# Fitting an antibody to a Pontibacter STAS/SEC14 domain

A protein surface that mixes aromatic rings, small aliphatic groups and exposed backbone poses a chemical problem: a binder must cover the greasy parts without stripping water from polar groups and leaving them unpaired. Here that surface belongs to a STAS/SEC14 domain-containing protein from Pontibacter, and the binder is an antibody Fv.

Target: MSNIQEHANLKSPIAVAKTDCYELLYREDFNRIYFKIIGFWKNAGVVPDITKDLDKALELTAAGFSLLADMSGMVTHPQELNELHTQLQKRLLTAGLAYGAYIESTDKIANFQLEQTIQTSQINLKPFKSHLEAEEWLRNITAL

Starting design: VH: EVQLVESGGGLVQPGGSLRLSCAASGFTFGNNPMHWVRQAPGKGLEWVASIRPNLGSIYYADSVKGRFTISADTSKNTAYLQMNSLRAEDTAVYYCARRSSHYYGFYWGQGTLVTVSS VL: DIQMTQSPSSLSASVGDRVTITCRASQSIYNFLAWYQQKPGKAPKLLIYSASRLESGVPSRFSGSRSGTDFTLTISSLQPEDFATYYCQQQFDAPLTFGQGTKVEIK

All structures and binding changes here are computed by a model rather than measured. Numbering runs sequentially along each chain. Antibody residues are labelled heavy-chain or light-chain, and unlabelled residues are the target's. Each step modifies the reference, meaning the best design so far.

## CDR-L1, CDR-L2 and CDR-H3

Q: Are light-chain F32L and S50D together bad news for predicted binding?

A: Yes, very bad news, and both are dropped. In the reference, light-chain Phe32 lies against Tyr99, Asn124 and Trp137, while light-chain Ser50 grazes Asn124. The variant cannot be placed reliably. Losing the broad ring may be costly, but so may adding a charge.

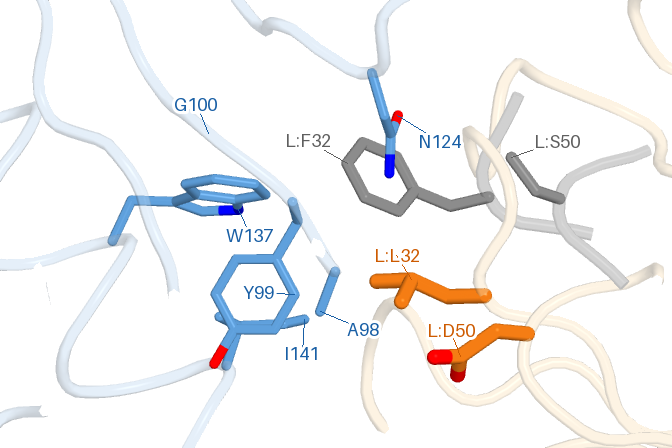
Light-chain F32L and S50D near Tyr99, Asn124 and Trp137, with old side chains gray, new ones orange and target residues blue. Dashes in these pictures mark polar contacts in a single prediction; the description keeps to bonds found in a majority of the models.

Q: Does modelled binding get worse or better with heavy-chain Y104L?

A: Much better, most likely, and this becomes the reference. The CDR-H3 tyrosine rests on Ala98, whereas leucine reaches both Ala98 and Tyr99. A compact, branched hydrocarbon seems to fit this junction of loop and strand more closely.

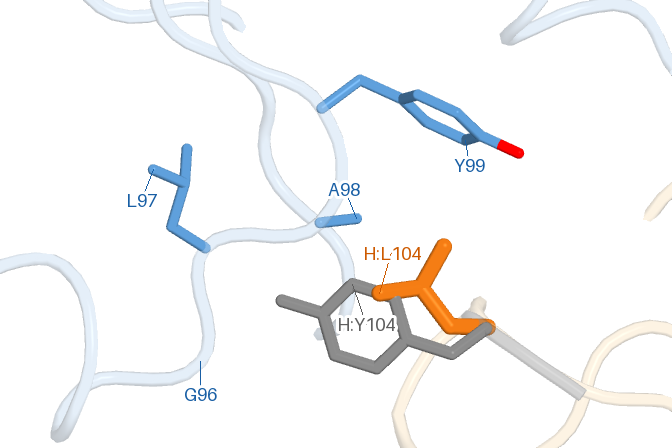
Heavy-chain Y104L beside the target's Leu97, Ala98 and Tyr99.

Q: Do heavy-chain L104M and light-chain N31L compromise binding?

A: Yes, predicted binding is compromised, so neither is kept. Methionine still meets Ala98 and Tyr99, and light-chain Leu31 retains the packing and backbone hydrogen bond with Asn124. Heavy-chain Arg99, however, loses a hydrogen bond to the Ile141 backbone. That may contribute, though it cannot be traced to one replacement.

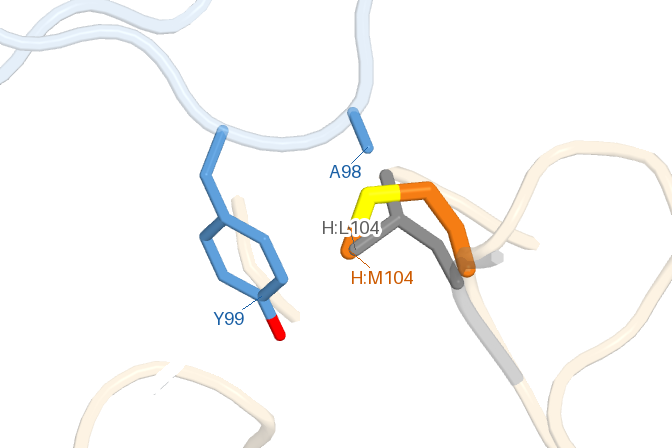
Heavy-chain L104M with the target's Ala98 and Tyr99.

Q: May I ask whether heavy-chain R99M with light-chain N31R is bad news?

A: Yes, the prediction is far worse, and the reference stands. Heavy-chain Arg99 lies against Tyr99 and hydrogen-bonds to it and to the backbones of Ile141 and Leu144. Methionine's side chain cannot donate such bonds, and the new light-chain arginine might crowd Asn124. With no dependable pose for the variant, both explanations remain inferences.

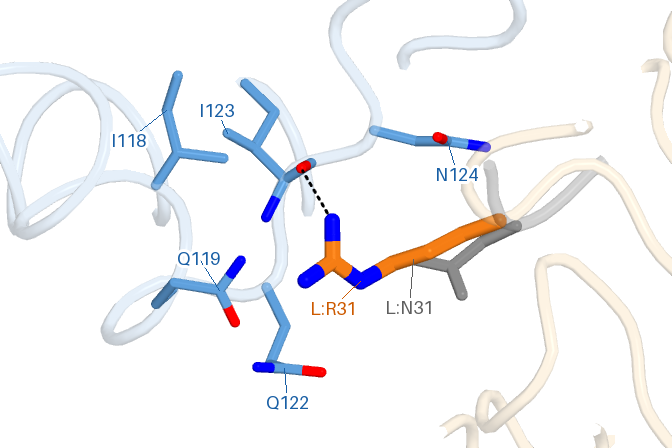
Light-chain N31R near the target's Gln122, Ile123 and Asn124.

## Around the target's last helix

Q: Can you tell me whether binding gets worse or better with heavy-chain S50L and light-chain F92H?

A: Most likely neither, by the model's estimate, so the reference stays. Leucine turns a glancing contact with Leu144 into packing. Histidine adds a hydrogen bond to Lys126 but stops packing against Trp137. New contacts elsewhere, with Ala63 and Asn124, come with heavy-chain losses at Thr142, Ala143 and Leu144, and these plausibly cancel.

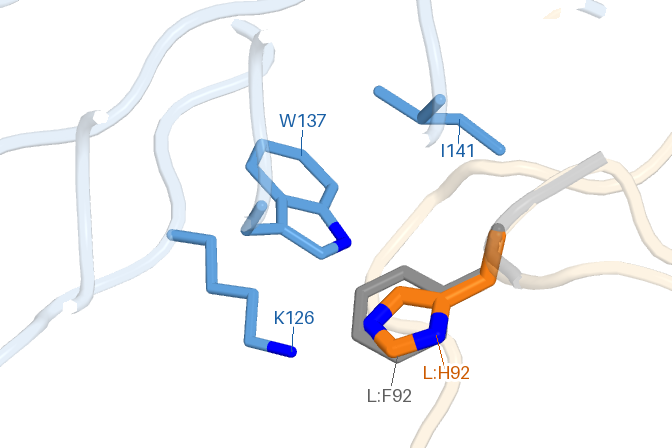
Light-chain F92H among the target's Lys126, Trp137 and Ile141.

Q: Tell me if heavy-chain Y103H compromises binding.

A: Yes, predicted binding suffers badly, and tyrosine stays. It covers Gly64, Ala98, Tyr99 and Thr142 and hydrogen-bonds to the Thr142 backbone, whereas the smaller histidine only brushes Ala98. Despite new contacts nearby, heavy-chain Arg99 also loses its hold on Tyr99 and Leu144, suggesting that the tyrosine helps position CDR-H3 in this design.

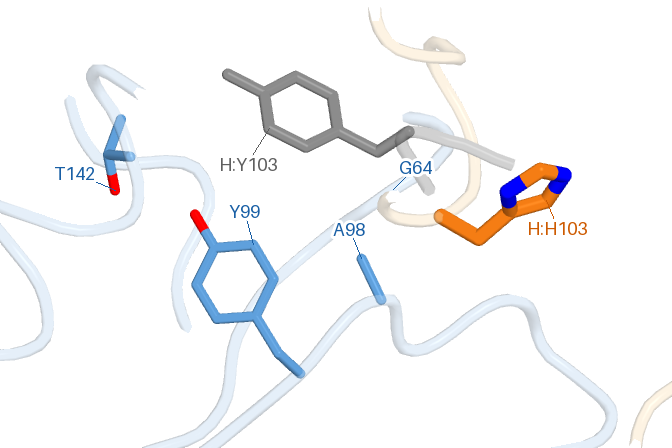
Heavy-chain Y103H with the target's Gly64, Ala98, Tyr99 and Thr142.

Q: Is pairing heavy-chain Y103K with L104F bad news?

A: Yes, expected binding is far weaker, and the pair is discarded. Both original residues contact Ala98 and Tyr99, but the variant has no trustworthy placement. Lysine brings charge to a largely nonpolar patch and phenylalanine adds rigid bulk, so either could be responsible.

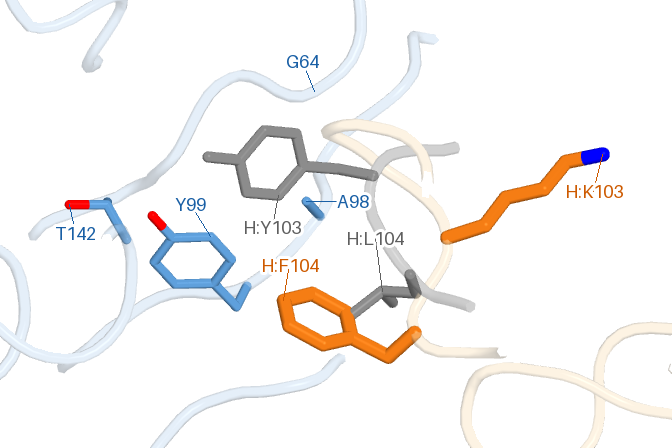
Heavy-chain Y103K and L104F near the target's Gly64, Ala98, Tyr99 and Thr142.

## The light-chain loops and their neighbours

Q: Does binding get worse or better with light-chain S50A and D93P?

A: Much worse, the model predicts, and neither is carried forward. The serine only skims Asn124, as the aspartate does Ile141, so direct contacts explain little. No reliable pose emerges. Proline may distort CDR-L3, though this step does not isolate it.

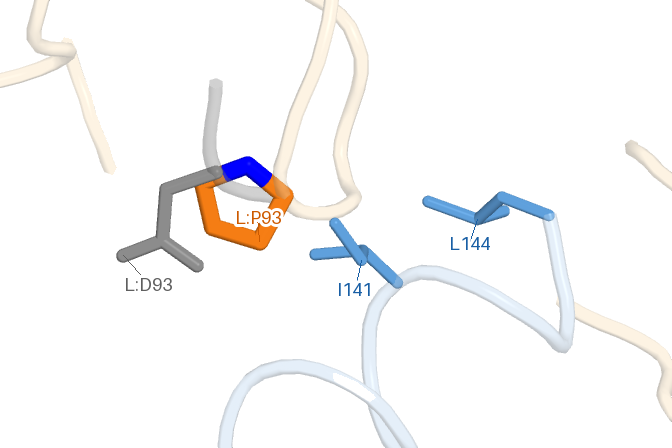
Light-chain D93P beside the target's Ile141 and Leu144.

Q: Do light-chain F32N and L96Y compromise binding?

A: Yes, severely in the prediction, so the reference holds. The variant finds no convincing position. Asparagine probably cannot match the ring's coverage of Tyr99, Asn124 and Trp137, and tyrosine may be too large where leucine meets Leu144. Both steps removing light-chain Phe32 fare badly, although each includes another replacement.

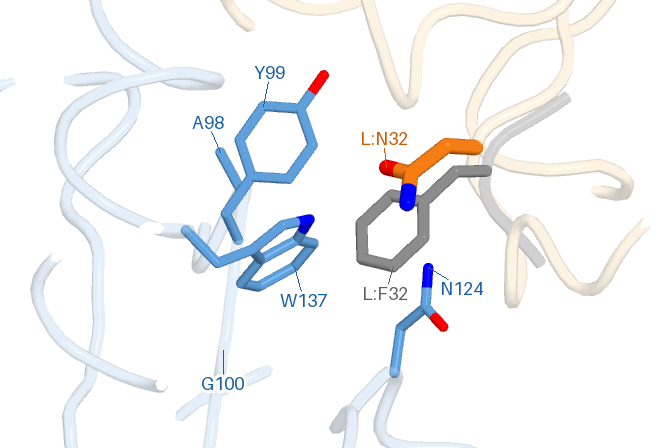
Light-chain F32N, laid onto the earlier design's pose, near the target's Tyr99, Asn124 and Trp137.

Q: Would heavy-chain L104F with light-chain R53N be bad news?

A: Yes, computed binding falls sharply, and both are dropped. Leucine's contacts with Ala98 and Tyr99 vanish, as does arginine's with Leu93, and neither new residue touches the target consistently. Heavy-chain Arg99 also loses its bond to Ile141. The result is consistent with rings fitting poorly at heavy-chain position 104, but the asparagine may share the blame.

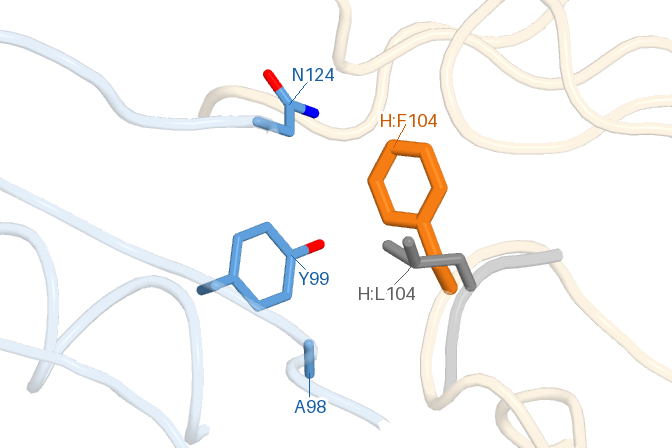
Heavy-chain L104F with the target's Ala98, Tyr99 and Asn124.

Q: Is predicted binding worse or better with light-chain R53Y and Q91L?

A: Better, most likely, and both enter the reference. The contacts do not show why: tyrosine touches Leu93 less than arginine does, and light-chain position 91 bonds to Tyr99 through its own backbone either way. Less polar side chains might cost less to remove from water.

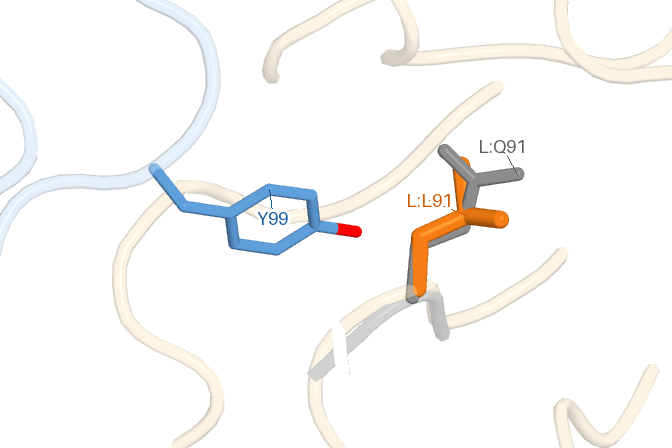
Light-chain Q91L beside the target's Tyr99.

## The target's C-terminal end and adjoining surface

Q: Tell me if heavy-chain R52V compromises binding.

A: No, modelled binding is intact, but without a gain the reference stays. Valine keeps the CDR-H2 contact with Ala143 and gives up arginine's hydrogen bond to the Thr142 backbone. That bond apparently adds little overall.

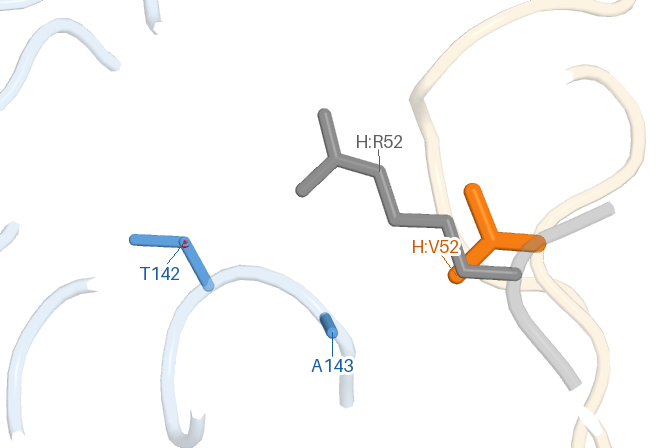
Heavy-chain R52V next to the target's Thr142 and Ala143.

Q: Are heavy-chain R52K and light-chain F92M bad news?

A: No, they are good news for predicted binding, and both join the reference. Lysine, like valine, touches Ala143 without bonding to Thr142. Methionine stops packing against Trp137 but keeps its backbone bond there and its contact with Lys126.

Nearby, light-chain Asp93 gains a salt bridge with Lys126 and a hydrogen bond to Trp137, while Asn124 trades a bond with light-chain Asn31 for one with light-chain Ser50. Flexible methionine may make room for these pairings, although neither replacement is tested alone.

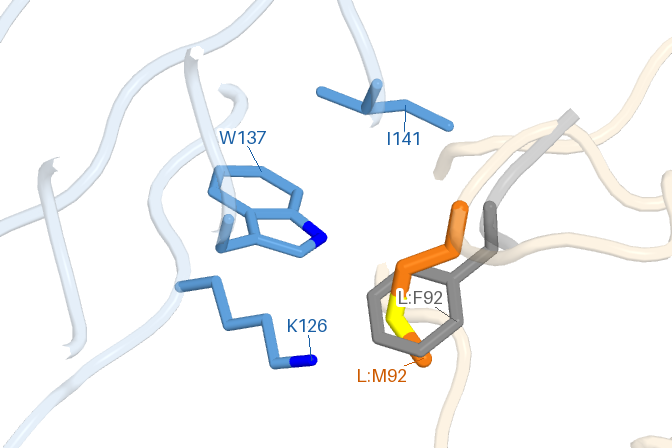
Light-chain F92M among the target's Lys126, Trp137 and Ile141.

Q: On this reference, does binding get worse or better with heavy-chain Y103H?

A: Most likely neither, according to the prediction, and tyrosine is retained. Here it covers only Gly64 and Ala98, so there may be less to lose than before. Histidine again just brushes Ala98, and heavy-chain Arg99 again releases Tyr99 and Leu144. This time that arginine bonds to the Thr142 backbone, heavy-chain Leu104 reaches Ile141, and light-chain Asn31 regains its bond to Asn124, which may compensate.

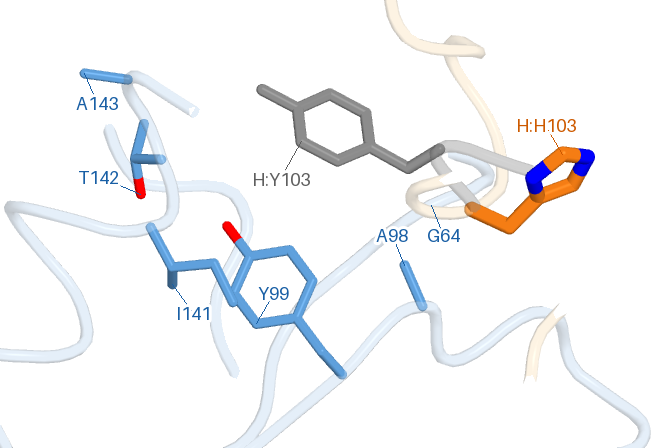
Heavy-chain Y103H near the target's Gly64, Ala98, Ile141 and Thr142.

## What the target asks of a binder

The best design carries heavy-chain R52K and Y104L with light-chain R53Y, Q91L and F92M. Its interface is modelled with confidence, and it is predicted to bind far better than the start.

Final design: VH: EVQLVESGGGLVQPGGSLRLSCAASGFTFGNNPMHWVRQAPGKGLEWVASIKPNLGSIYYADSVKGRFTISADTSKNTAYLQMNSLRAEDTAVYYCARRSSHYLGFYWGQGTLVTVSS VL: DIQMTQSPSSLSASVGDRVTITCRASQSIYNFLAWYQQKPGKAPKLLIYSASYLESGVPSRFSGSRSGTDFTLTISSLQPEDFATYYCQQLMDAPLTFGQGTKVEIK

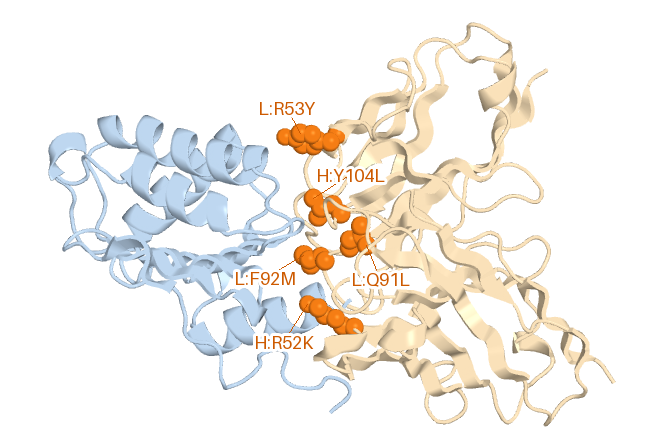
The whole final complex, with the target pale blue, the binder pale orange and side chains that differ from the start as orange spheres.

The predictions favor an interface centred on Tyr99. Heavy-chain position 104 does best with leucine against Ala98 and Tyr99, the only gain traced to a single replacement. Arginine at heavy-chain 99 supplies hydrogen bonds to Tyr99 and the Leu144 backbone, and an aromatic ring at light-chain 32 spans Tyr99, Asn124 and Trp137, though the case for both rests on paired replacements. Tyrosine is the safer choice at heavy-chain 103, where its value depends on the surrounding design.

Around this centre, heavy-chain Pro33, His35 and Tyr59 enclose Leu144, and light-chain Tyr30 covers Lys126 and Pro127, all untested. The favored CDR-L3 has leucine and methionine at light-chain 91 and 92, both bonding through their backbones, followed by an aspartate facing Lys126. Heavy-chain 52 tolerates several side chains that reach Ala143.

The predictions argue against rings at heavy-chain 104 and, less certainly, against shrinking light-chain Phe32, removing heavy-chain Arg99, or introducing lysine at heavy-chain 103, proline at light-chain 93 or tyrosine at light-chain 96.